Target, large ribosomal subunit protein uL22 from an unclassified Candidatus Omnitrophota bacterium (possibly one domain of it): MIAKAKAKYLRISPQKIRLVTVLLKGMSTEKALAVLKSMNKKGAVYLEKVLHSAIANAKNRGFKEDKLFISKVTADPGPVLKRYRAASFGRATTIRKRTSHVLVELDTKEETLSKTNKGR

Starting binder, a nanobody (VHH): EVQLVESGGGLVQAGGSLGLSCSASGLTLSKTISGWYRQAPGKQREFVARILTNGKTLYADTVKGRFTISRDNAKNTVYLQMNSLKPEDTAVYYCSSVSLDEGMYWGQGTLVTVSS

A model of the two together, with the target as the first chain:
């Protein structure tokens, strides 16, 4: 792992955001951004922002953006937020809003030029 | 009810070609990220090809240049054209679709066997 980024308390359920994270694992950052932009939904926008942060962190450490890939992407449960909504006839209902914590870790495909012993 | 139904699998000689199709009902594939995964015996399911909502295609490195994914929006069907098949392409091929509105769906799979 050469860079990472986290986002906490995202207003999307872990189950929903994992629909996206399963697509991104192992992908180059360029391909992952293409996937996320094609979804055009808030869950994908959250992941896109986290991914951009991880890329920026890798670039600050001197790694080439075009060699980066997602080595780990996870969505964990955050706190459940409770909301009360007034119902008819003087009643109230409880609404549960799930949140997520997202982690993106990057690695690089930059090849070291020190070896050619790949068993060919 | 959402259903993805694959077809086109079978036995083919190495170097040959085979076309797979996946028909969808209960969802609109053009509004999803659709694609193909495969699972060889004793191995984990792996990504093969994906077509995005905007039509952009993505491929695993192991199949790039040999496989072509396409989508016919009028028929609500996604295709995988497989050329220059190798014995290591032998697997059960699964159609998939993903969207945040509908979730993730899988077909039941179609077996492709490539003999040497």
């Amino acid at each position: 792992m050469i860079a990472k980024a986290k986002a906490k308390y995202l207003r999307i359920s872990p189950q929903k955001i994992r629909l996206v994270t399963v697509l991104l694992k192992g992908m180059s950052t360029e391909k992952a951004l293409a996937v996320l932009k094609s979804m055009n939904k808030k869950g994908a926008v959250y992941l896109e922002k986290v991914l951009h942060s991880a890329i920026a962190n890798a670039k600050n450490r001197g790694f080439k953006e075009d060699k980066l890939f997602i080595s780990k992407v996870t969505a964990d449960p955050g706190p459940v937020l409770k909301r009360y909504r007034a119902a008819s006839f003087g009643r109230a209902t409880t609404i549960r809003k799930r949140t997520s914590h997202v982690l993106v870790e990057l690695d690089t495909k930059e090849e070291t030029l020190s070896k050619t012993n790949k068993g060919r | 009810e959402v259903q993805l139904v694959e077809s086109g699998g079978g036995l083919v000689q190495a170097g040959g070609s085979l076309g797979l199709s996946c028909s969808a009902s209960g969802l609109t594939l053009s509004k999803t990220i659709s694609g193909w995964y495969r699972q060889a015996p004793g191995k984990q399911r792996e990504f093969v090809a994906r077509i995005l909502t905007n039509g952009k295609t993505l491929y695993a490195d192991t199949v790039k240049g040999r496989f072509t994914i396409s989508r016919d929006n009028a028929k609500n069907t996604v295709y995988l054209q497989m050329n220059s098949l190798k014995p290591e392409d032998t697997a059960v091929y699964y159609c998939s679709s993903v969207s945040l509105d509908e979730g993730m769906y899988w077909g039941q799979g179609t077996l492709v066997t490539v003999s040497s």

The site was largely helical. Target Leu19, Val20, Val22, Leu23, Ala34, Val35 and Met39 offered a hydrophobic surface, accompanied by Ser38 and by Lys16, Lys31 and Lys41. The binder's CDR3 started out against the stretch from Lys16 to Leu23 and against Lys41, while CDR2 lay mainly along Lys31 to Ser38. Numbering is sequential along each chain, with no antibody scheme applied.

All structures and outcomes here came from computer prediction, and none was measured in a lab. Each candidate was made from the working design, the best up to that point, and compared with it. Swaps always refer to the binder.

The first candidate was p.Val98Phe + p.Leu100Arg, both in CDR3. Val98 had rested on target Leu19 and Leu23, and Leu100 on target Lys16, Leu19, Val20 and Lys41. With these swaps, predicted binding went down. No reliable pose emerged, but an arginine between target lysines may have been repelled.

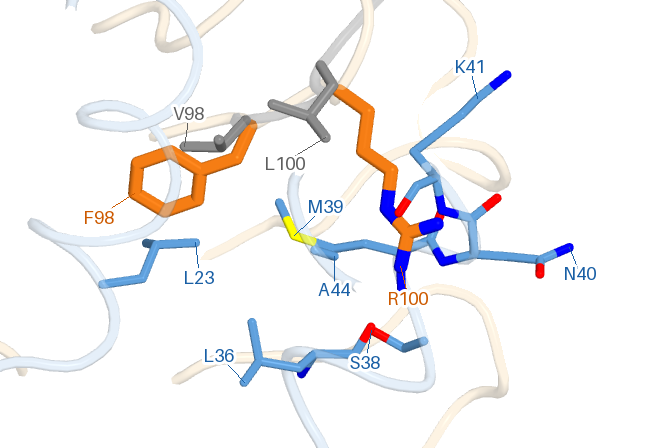
The p.Val98Phe + p.Leu100Arg variant laid onto the earlier pose near target Leu23, Met39 and Lys41, with old side chains gray, new ones orange and target residues blue. In every panel, a dashed line is a polar contact in that particular model; a bond that most other predictions lack is treated as absent in the text.

In p.Ser99Tyr + p.Leu100Ser, the same leucine changed along with a serine that only grazed target Leu19. At a quick pass, the pair seemed to hurt modelled binding. The binder could not be placed with confidence. Serine would leave much of the leucine's hydrophobic seat empty, though the tyrosine may also have mattered.

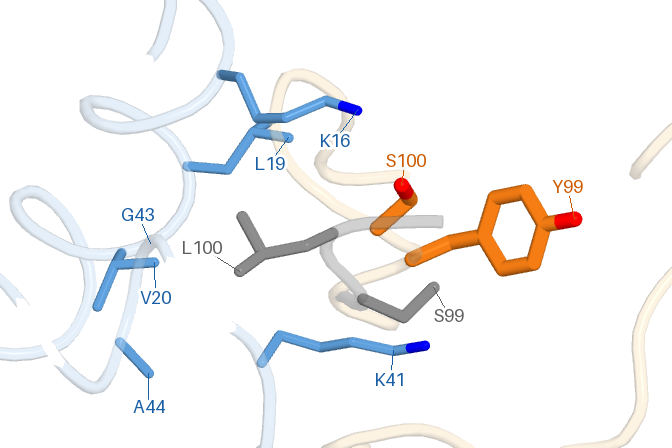
The p.Ser99Tyr + p.Leu100Ser variant laid onto the earlier pose near target Lys16, Leu19, Val20 and Lys41.

Next came p.Asp101Tyr + p.Gly103Tyr. Asp101 had formed a salt bridge with target Lys41, and Gly103 had brushed target Leu19. The prediction was a less potent binder, with an uncertain pose. Losing the acid or crowding the loop with two rings could each account for that.

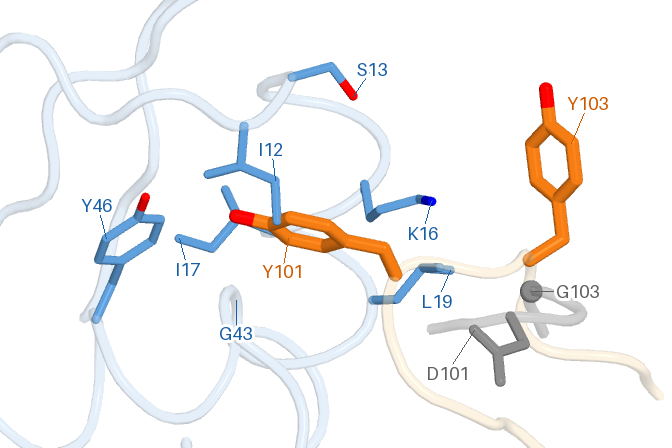
The p.Asp101Tyr + p.Gly103Tyr variant laid onto the earlier pose near target Ile12, Lys16 and Leu19.

The candidate p.Thr53Asn + p.Leu100Tyr replaced a CDR2 threonine hydrogen-bonded to the backbone of target Ser38, plus the leucine lying against target Val20 and its neighbors. In the modelled complex, it bound less favorably than the working design. Without a trustworthy pose, neither swap could be singled out.

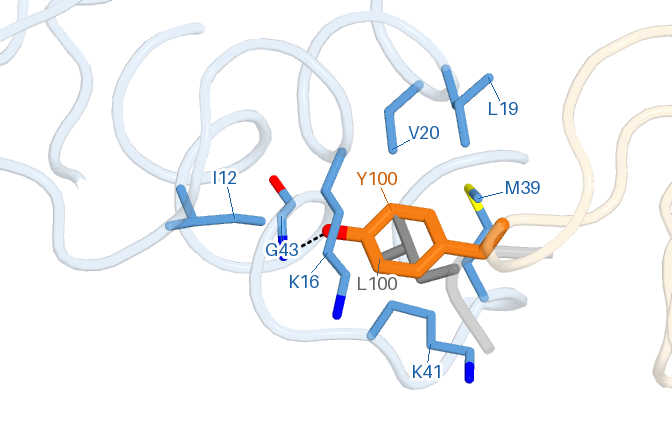
Close-up of p.Leu100Tyr with target Ile12, Lys16, Val20, Met39 and Lys41.

In p.Leu100Tyr + p.Gly103Pro, that leucine swap was paired with a change to the glycine beside target Leu19. Their predicted effect was to weaken binding, and the pose was again unresolved. Proline might have distorted CDR3, or tyrosine's hydroxyl might have been awkward to bury.

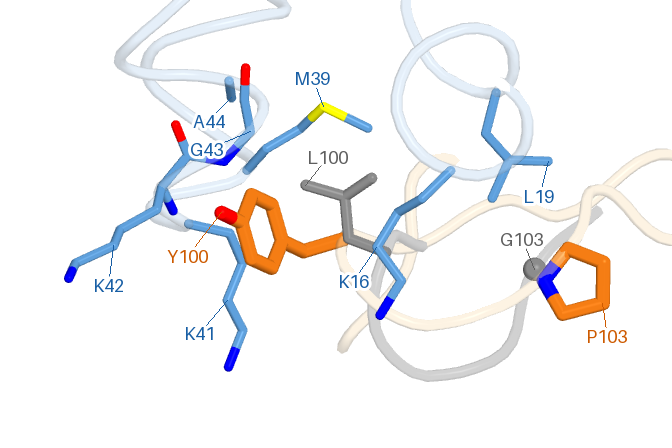
The p.Leu100Tyr + p.Gly103Pro variant laid onto the earlier pose near target Lys16, Leu19, Met39 and Lys41.

The single swap p.Thr53Gln altered only the residue bonded to the backbone of target Ser38. Computed binding went down, leaving no dependable pose. Threonine's short hydroxyl-bearing side chain probably suited that spacing better than an amide, which would also fit the earlier asparagine result.

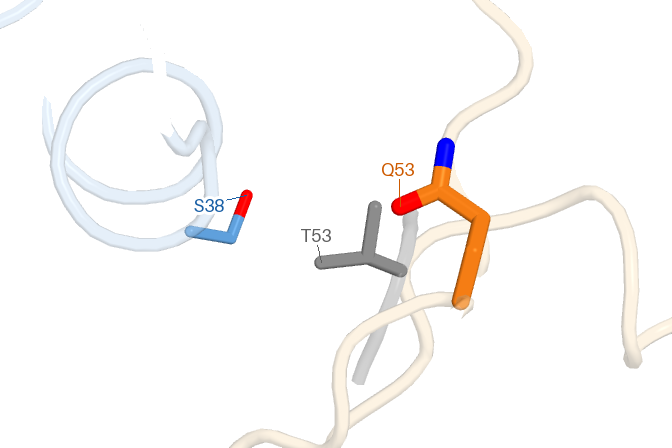
Close-up of p.Thr53Gln with target Ser38.

With p.Val98Phe + p.Leu100Trp, aromatic rings replaced the valine on target Leu19 and Leu23 and the leucine on target Lys16, Leu19, Val20 and Lys41. The pair seemed to help predicted binding greatly and became the working design. Phe98 covered target Leu19, Val20, Leu23 and Met39. Trp100 reached target Ile12, Lys16, Val20, Met39, Lys41, Gly43, Ala44 and Leu47. Binder Asp101 gained a salt bridge to target Lys16, while binder Arg50 lost its hydrogen bond and packing with target Leu23, and binder Lys56 left target Ala34. The rings likely filled hydrophobic space that the smaller residues had left open. Only position 100 distinguished this candidate from the first, so tryptophan was strongly favored over arginine there.

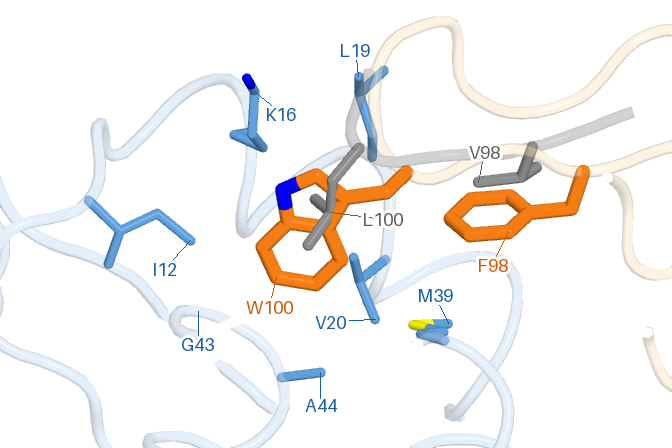
Close-up of p.Val98Phe + p.Leu100Trp with target Ile12, Lys16, Leu19, Val20, Met39 and Ala44.

The CDR2 swap p.Arg50Leu changed a residue that by now only skimmed target Leu23, Met27 and Val35. It was predicted to make the binder more potent and was carried forward. Leu50 itself made only faint contact with target Leu23 and Met27. However, binder Ile33 settled on target Leu23, and in the framework Phe47 packed against target Lys31 while Asp61 formed a salt bridge with it. Binder Asp101 lost its bridge to target Lys41. Removing a long cation from a hydrophobic, lysine-bordered surface may have let the neighbors seat better.

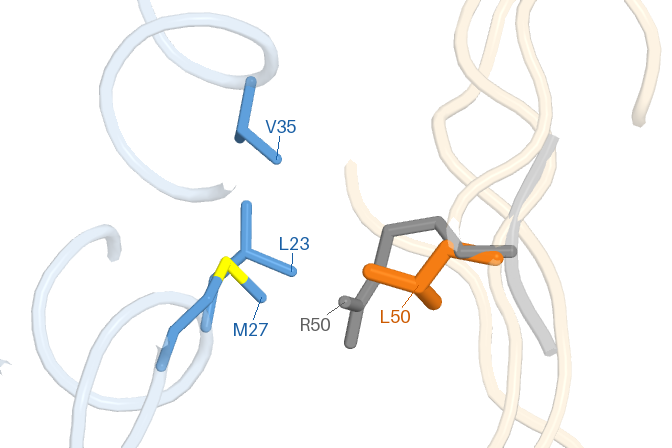
Close-up of p.Arg50Leu with target Leu23, Met27 and Val35.

The reversion p.Phe98Val took out the ring spanning target Leu19, Val20, Leu23 and Met39. In the modelled complex, this variant bound less favorably. Valine kept only target Leu23, which binder Tyr37 now also touched, and binder Asp101 switched from target Lys16 to Lys41. The ring evidently contributed even with Trp100 present, probably through its wider reach.

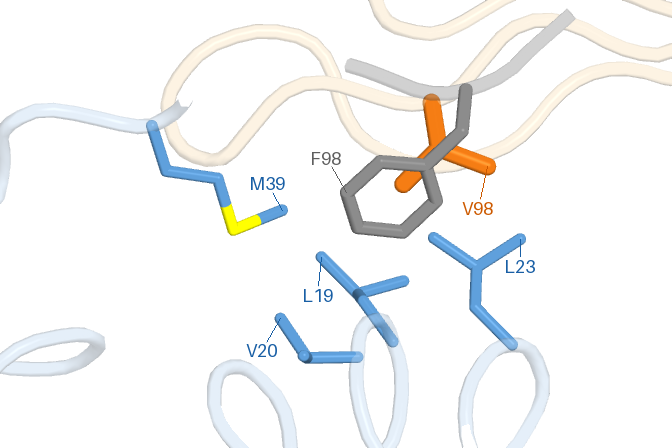
Close-up of p.Phe98Val with target Leu19, Val20, Leu23 and Met39.

Then p.Gly103Arg replaced the glycine at the edge of target Leu19. Its computed effect was to weaken binding. Arginine hardly touched that leucine either, and binder Asp101 regained its bridge to target Lys41, so the contacts did not explain the loss. Added positive charge or reduced loop freedom might have been the cost.

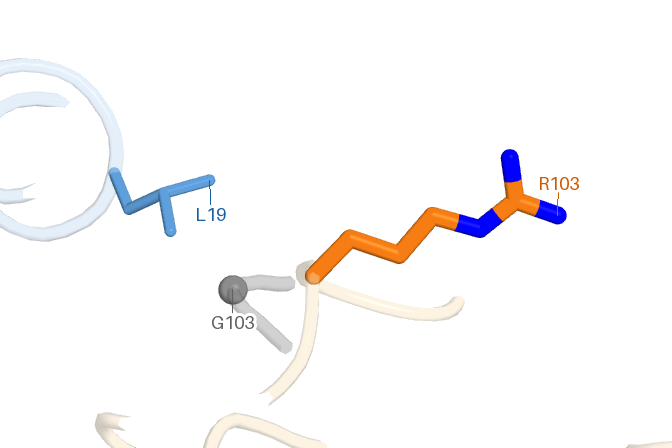
Close-up of p.Gly103Arg with target Leu19.

The candidate p.Leu58Ile + p.Phe98Val changed the CDR2 leucine resting on target Lys31 and the ring over target Leu19, Val20, Leu23 and Met39. Predicted binding went down. Ile58 still lay against target Lys31, whereas Val98 again held only target Leu23. Binder Tyr37 joined it there, and binder Asp101 let go of target Lys16. Since the valine had already lost alone, this said little about isoleucine.

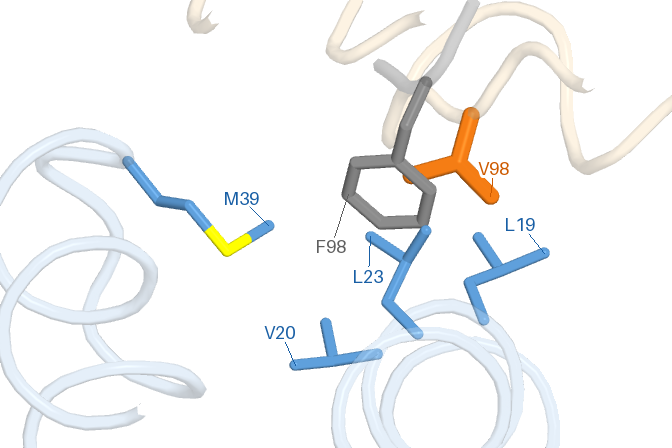
Close-up of p.Phe98Val with target Leu19, Val20, Leu23 and Met39.

In p.Thr57Ile + p.Met104Leu, the CDR2 threonine had no lasting target contact, and the CDR3 methionine had packed against target Val22 and Leu23. The pair seemed to help modelled binding and entered the working design. Ile57 stayed off the target, and Leu104 touched just Val22. Binder Tyr37 took over from Ile33 on target Leu23, and binder Asp101 moved from target Lys16 to Lys41. The contacts gave no clear reason for the gain, and neither swap was tested alone.

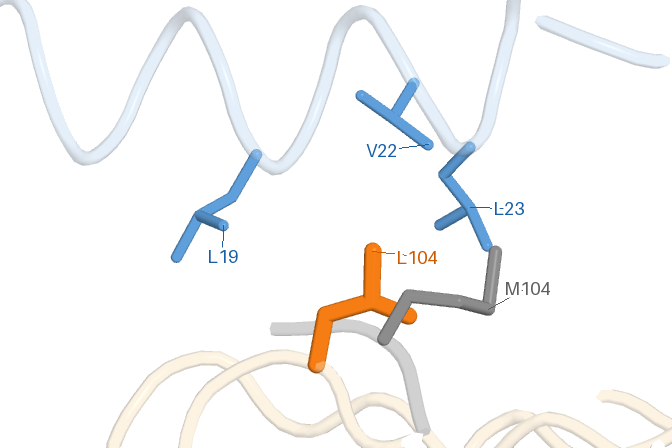
Close-up of p.Met104Leu with target Leu19, Val22 and Leu23.

The swap p.Trp100Thr replaced the residue nested among target Ile12, Lys16, Val20, Met39, Lys41, Gly43 and Ala44, whose backbone also hydrogen-bonded to Lys16. The binder was predicted to be far less potent. Threonine made only glancing contact with target Lys41, so it presumably left the pocket nearly empty.

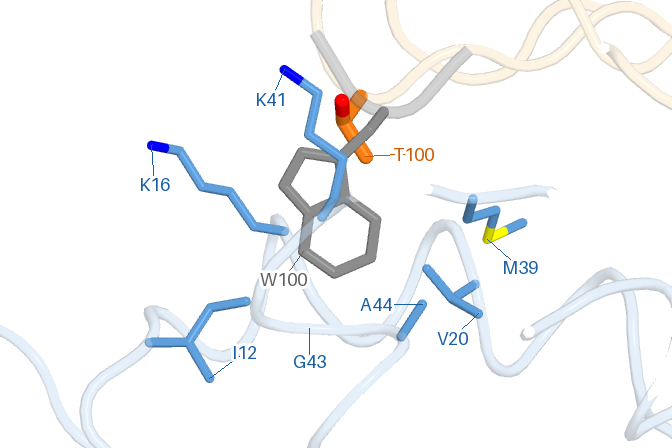
Close-up of p.Trp100Thr with target Ile12, Lys16, Val20, Met39, Lys41, Gly43 and Ala44.

With p.Leu58Tyr + p.Leu104Asp, the leucines on target Lys31 and Val22, respectively, both changed. In the model, the candidate bound far less favorably and had no convincing pose. A carboxylate against valine would be costly to bury, although the larger ring at 58 could have shared the blame.

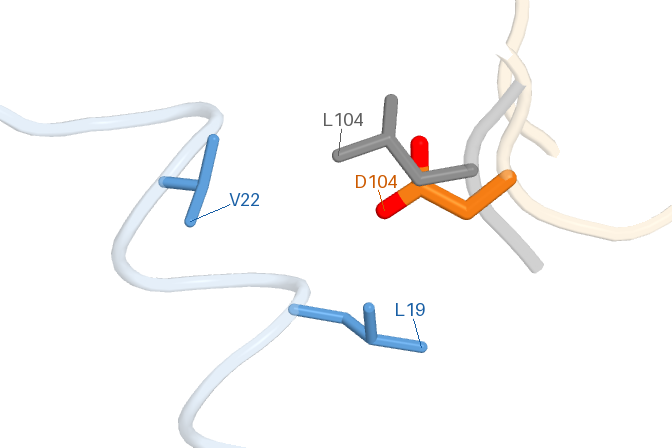
The p.Leu104Asp swap, with the variant laid onto the earlier pose near target Leu19 and Val22.

In p.Leu58Gly + p.Gly103Thr, the side chain on target Lys31 was removed and a branched one added beside target Leu19. The predicted effect was to weaken binding sharply, and the binder's placement became unreliable. Lost packing in CDR2 and strain in CDR3 were both plausible causes.

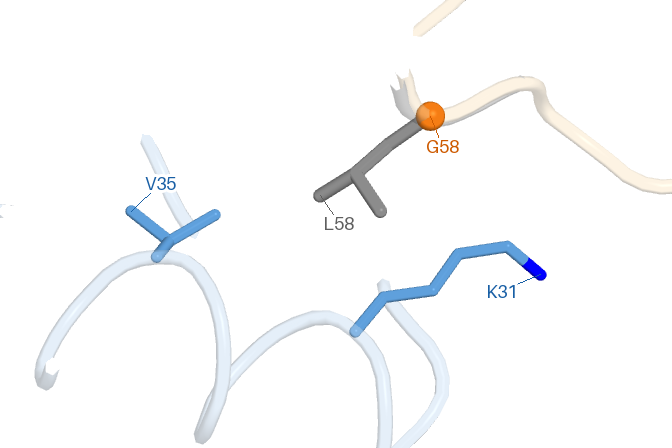
The p.Leu58Gly swap, with the variant laid onto the earlier pose near target Lys31 and Val35.

The double reversion p.Phe98Val + p.Trp100Leu removed both rings that met at target Val20 and Met39. Computed binding went down. Val98 touched only target Leu23. Leu100 kept the backbone hydrogen bond to target Lys16 and packed on Lys16, Leu19, Val20 and Lys41, but missed Ile12, Met39, Gly43 and Ala44. The loss was milder than with threonine, suggesting that leucine partly filled the pocket.

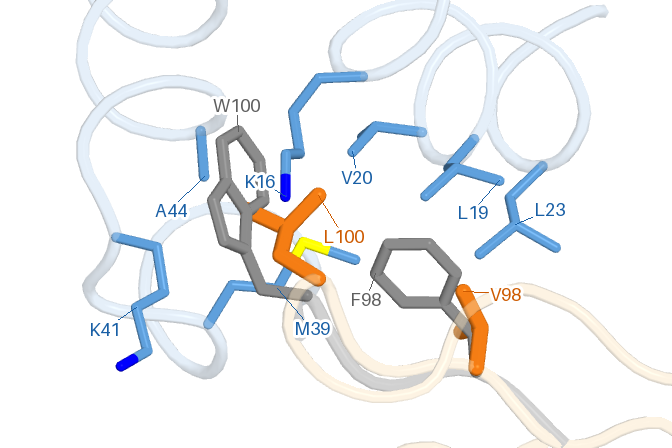
Close-up of p.Phe98Val + p.Trp100Leu with target Lys16, Leu19, Val20, Leu23, Met39 and Lys41.

The candidate p.Tyr59Arg + p.Phe98Tyr changed a CDR2 tyrosine that by then only brushed target Lys31, along with the ring on target Leu19, Val20, Leu23 and Met39. It seemed about neutral for predicted binding, so the working design stayed. Arg59 remained peripheral, and Tyr98 held target Val20, Leu23 and Met39, though not Leu19. Keeping an aromatic ring probably preserved most of the packing.

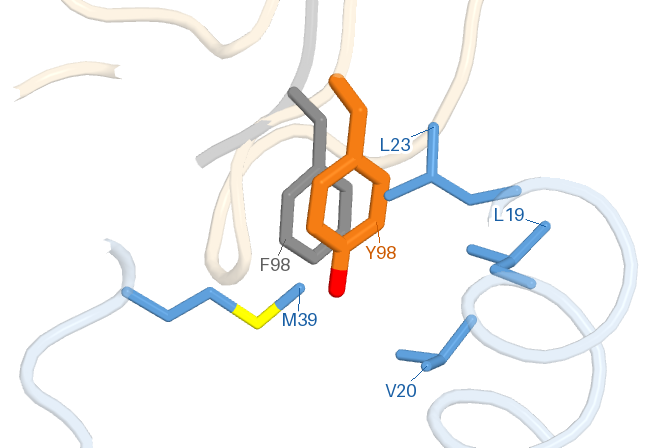
Close-up of p.Phe98Tyr with target Leu19, Val20, Leu23 and Met39.

The best design overall carried p.Arg50Leu + p.Thr57Ile + p.Val98Phe + p.Leu100Trp + p.Met104Leu. It was predicted to bind far better than the start, with a confidently modelled interface.

Its sequence: EVQLVESGGGLVQAGGSLGLSCSASGLTLSKTISGWYRQAPGKQREFVALILTNGKILYADTVKGRFTISRDNAKNTVYLQMNSLKPEDTAVYYCSSFSWDEGLYWGQGTLVTVSS

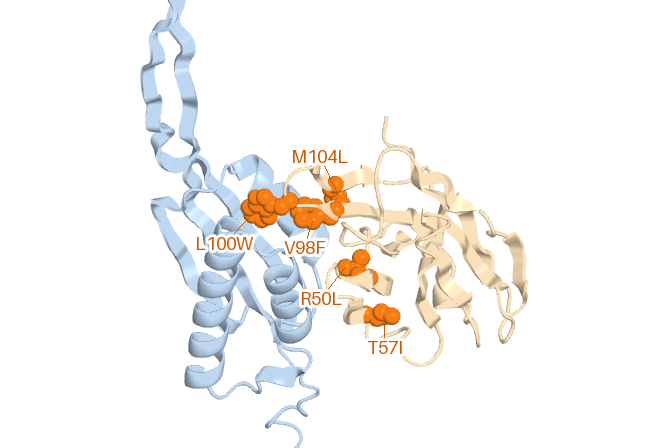
The whole final complex, with the target pale blue, the binder pale orange and side chains that differ from the start shown as orange spheres.

Against this target, the predictions favored large hydrophobic rings in CDR3. Tryptophan at binder position 100 filled the pocket around target Ile12, Val20, Met39 and Ala44, while phenylalanine at 98 covered target Leu19, Val20, Leu23 and Met39. Tyrosine at 98 appeared tolerable in the one pairing tried. The models also favored a short hydrogen-bonding threonine at 53 for the backbone of target Ser38, and leucine over arginine at 50.

Around that core, the best design kept hydrophobic side chains on hydrophobic surface: binder Ile33 on target Met39, Leu52 on target Ala34 and Val35, Tyr37 on target Leu23, Phe47 on target Met27, and Leu104 and Trp106 on target Val22. Binder Leu58 lay along target Lys31, and binder Asp61 and Asp101 paired with target Lys31 and Lys41, respectively.

The predictions argued against shrinking the side chains at 98 or 100, lengthening the one at 53, and placing arginine at 100 or 103. Every candidate that replaced Gly103 lost ground, though only arginine was tried alone. Tyrosine or serine at 100, tyrosine at 101, glycine or tyrosine at 58 and aspartate at 104 appeared only in losing pairs, so the case against them was less certain.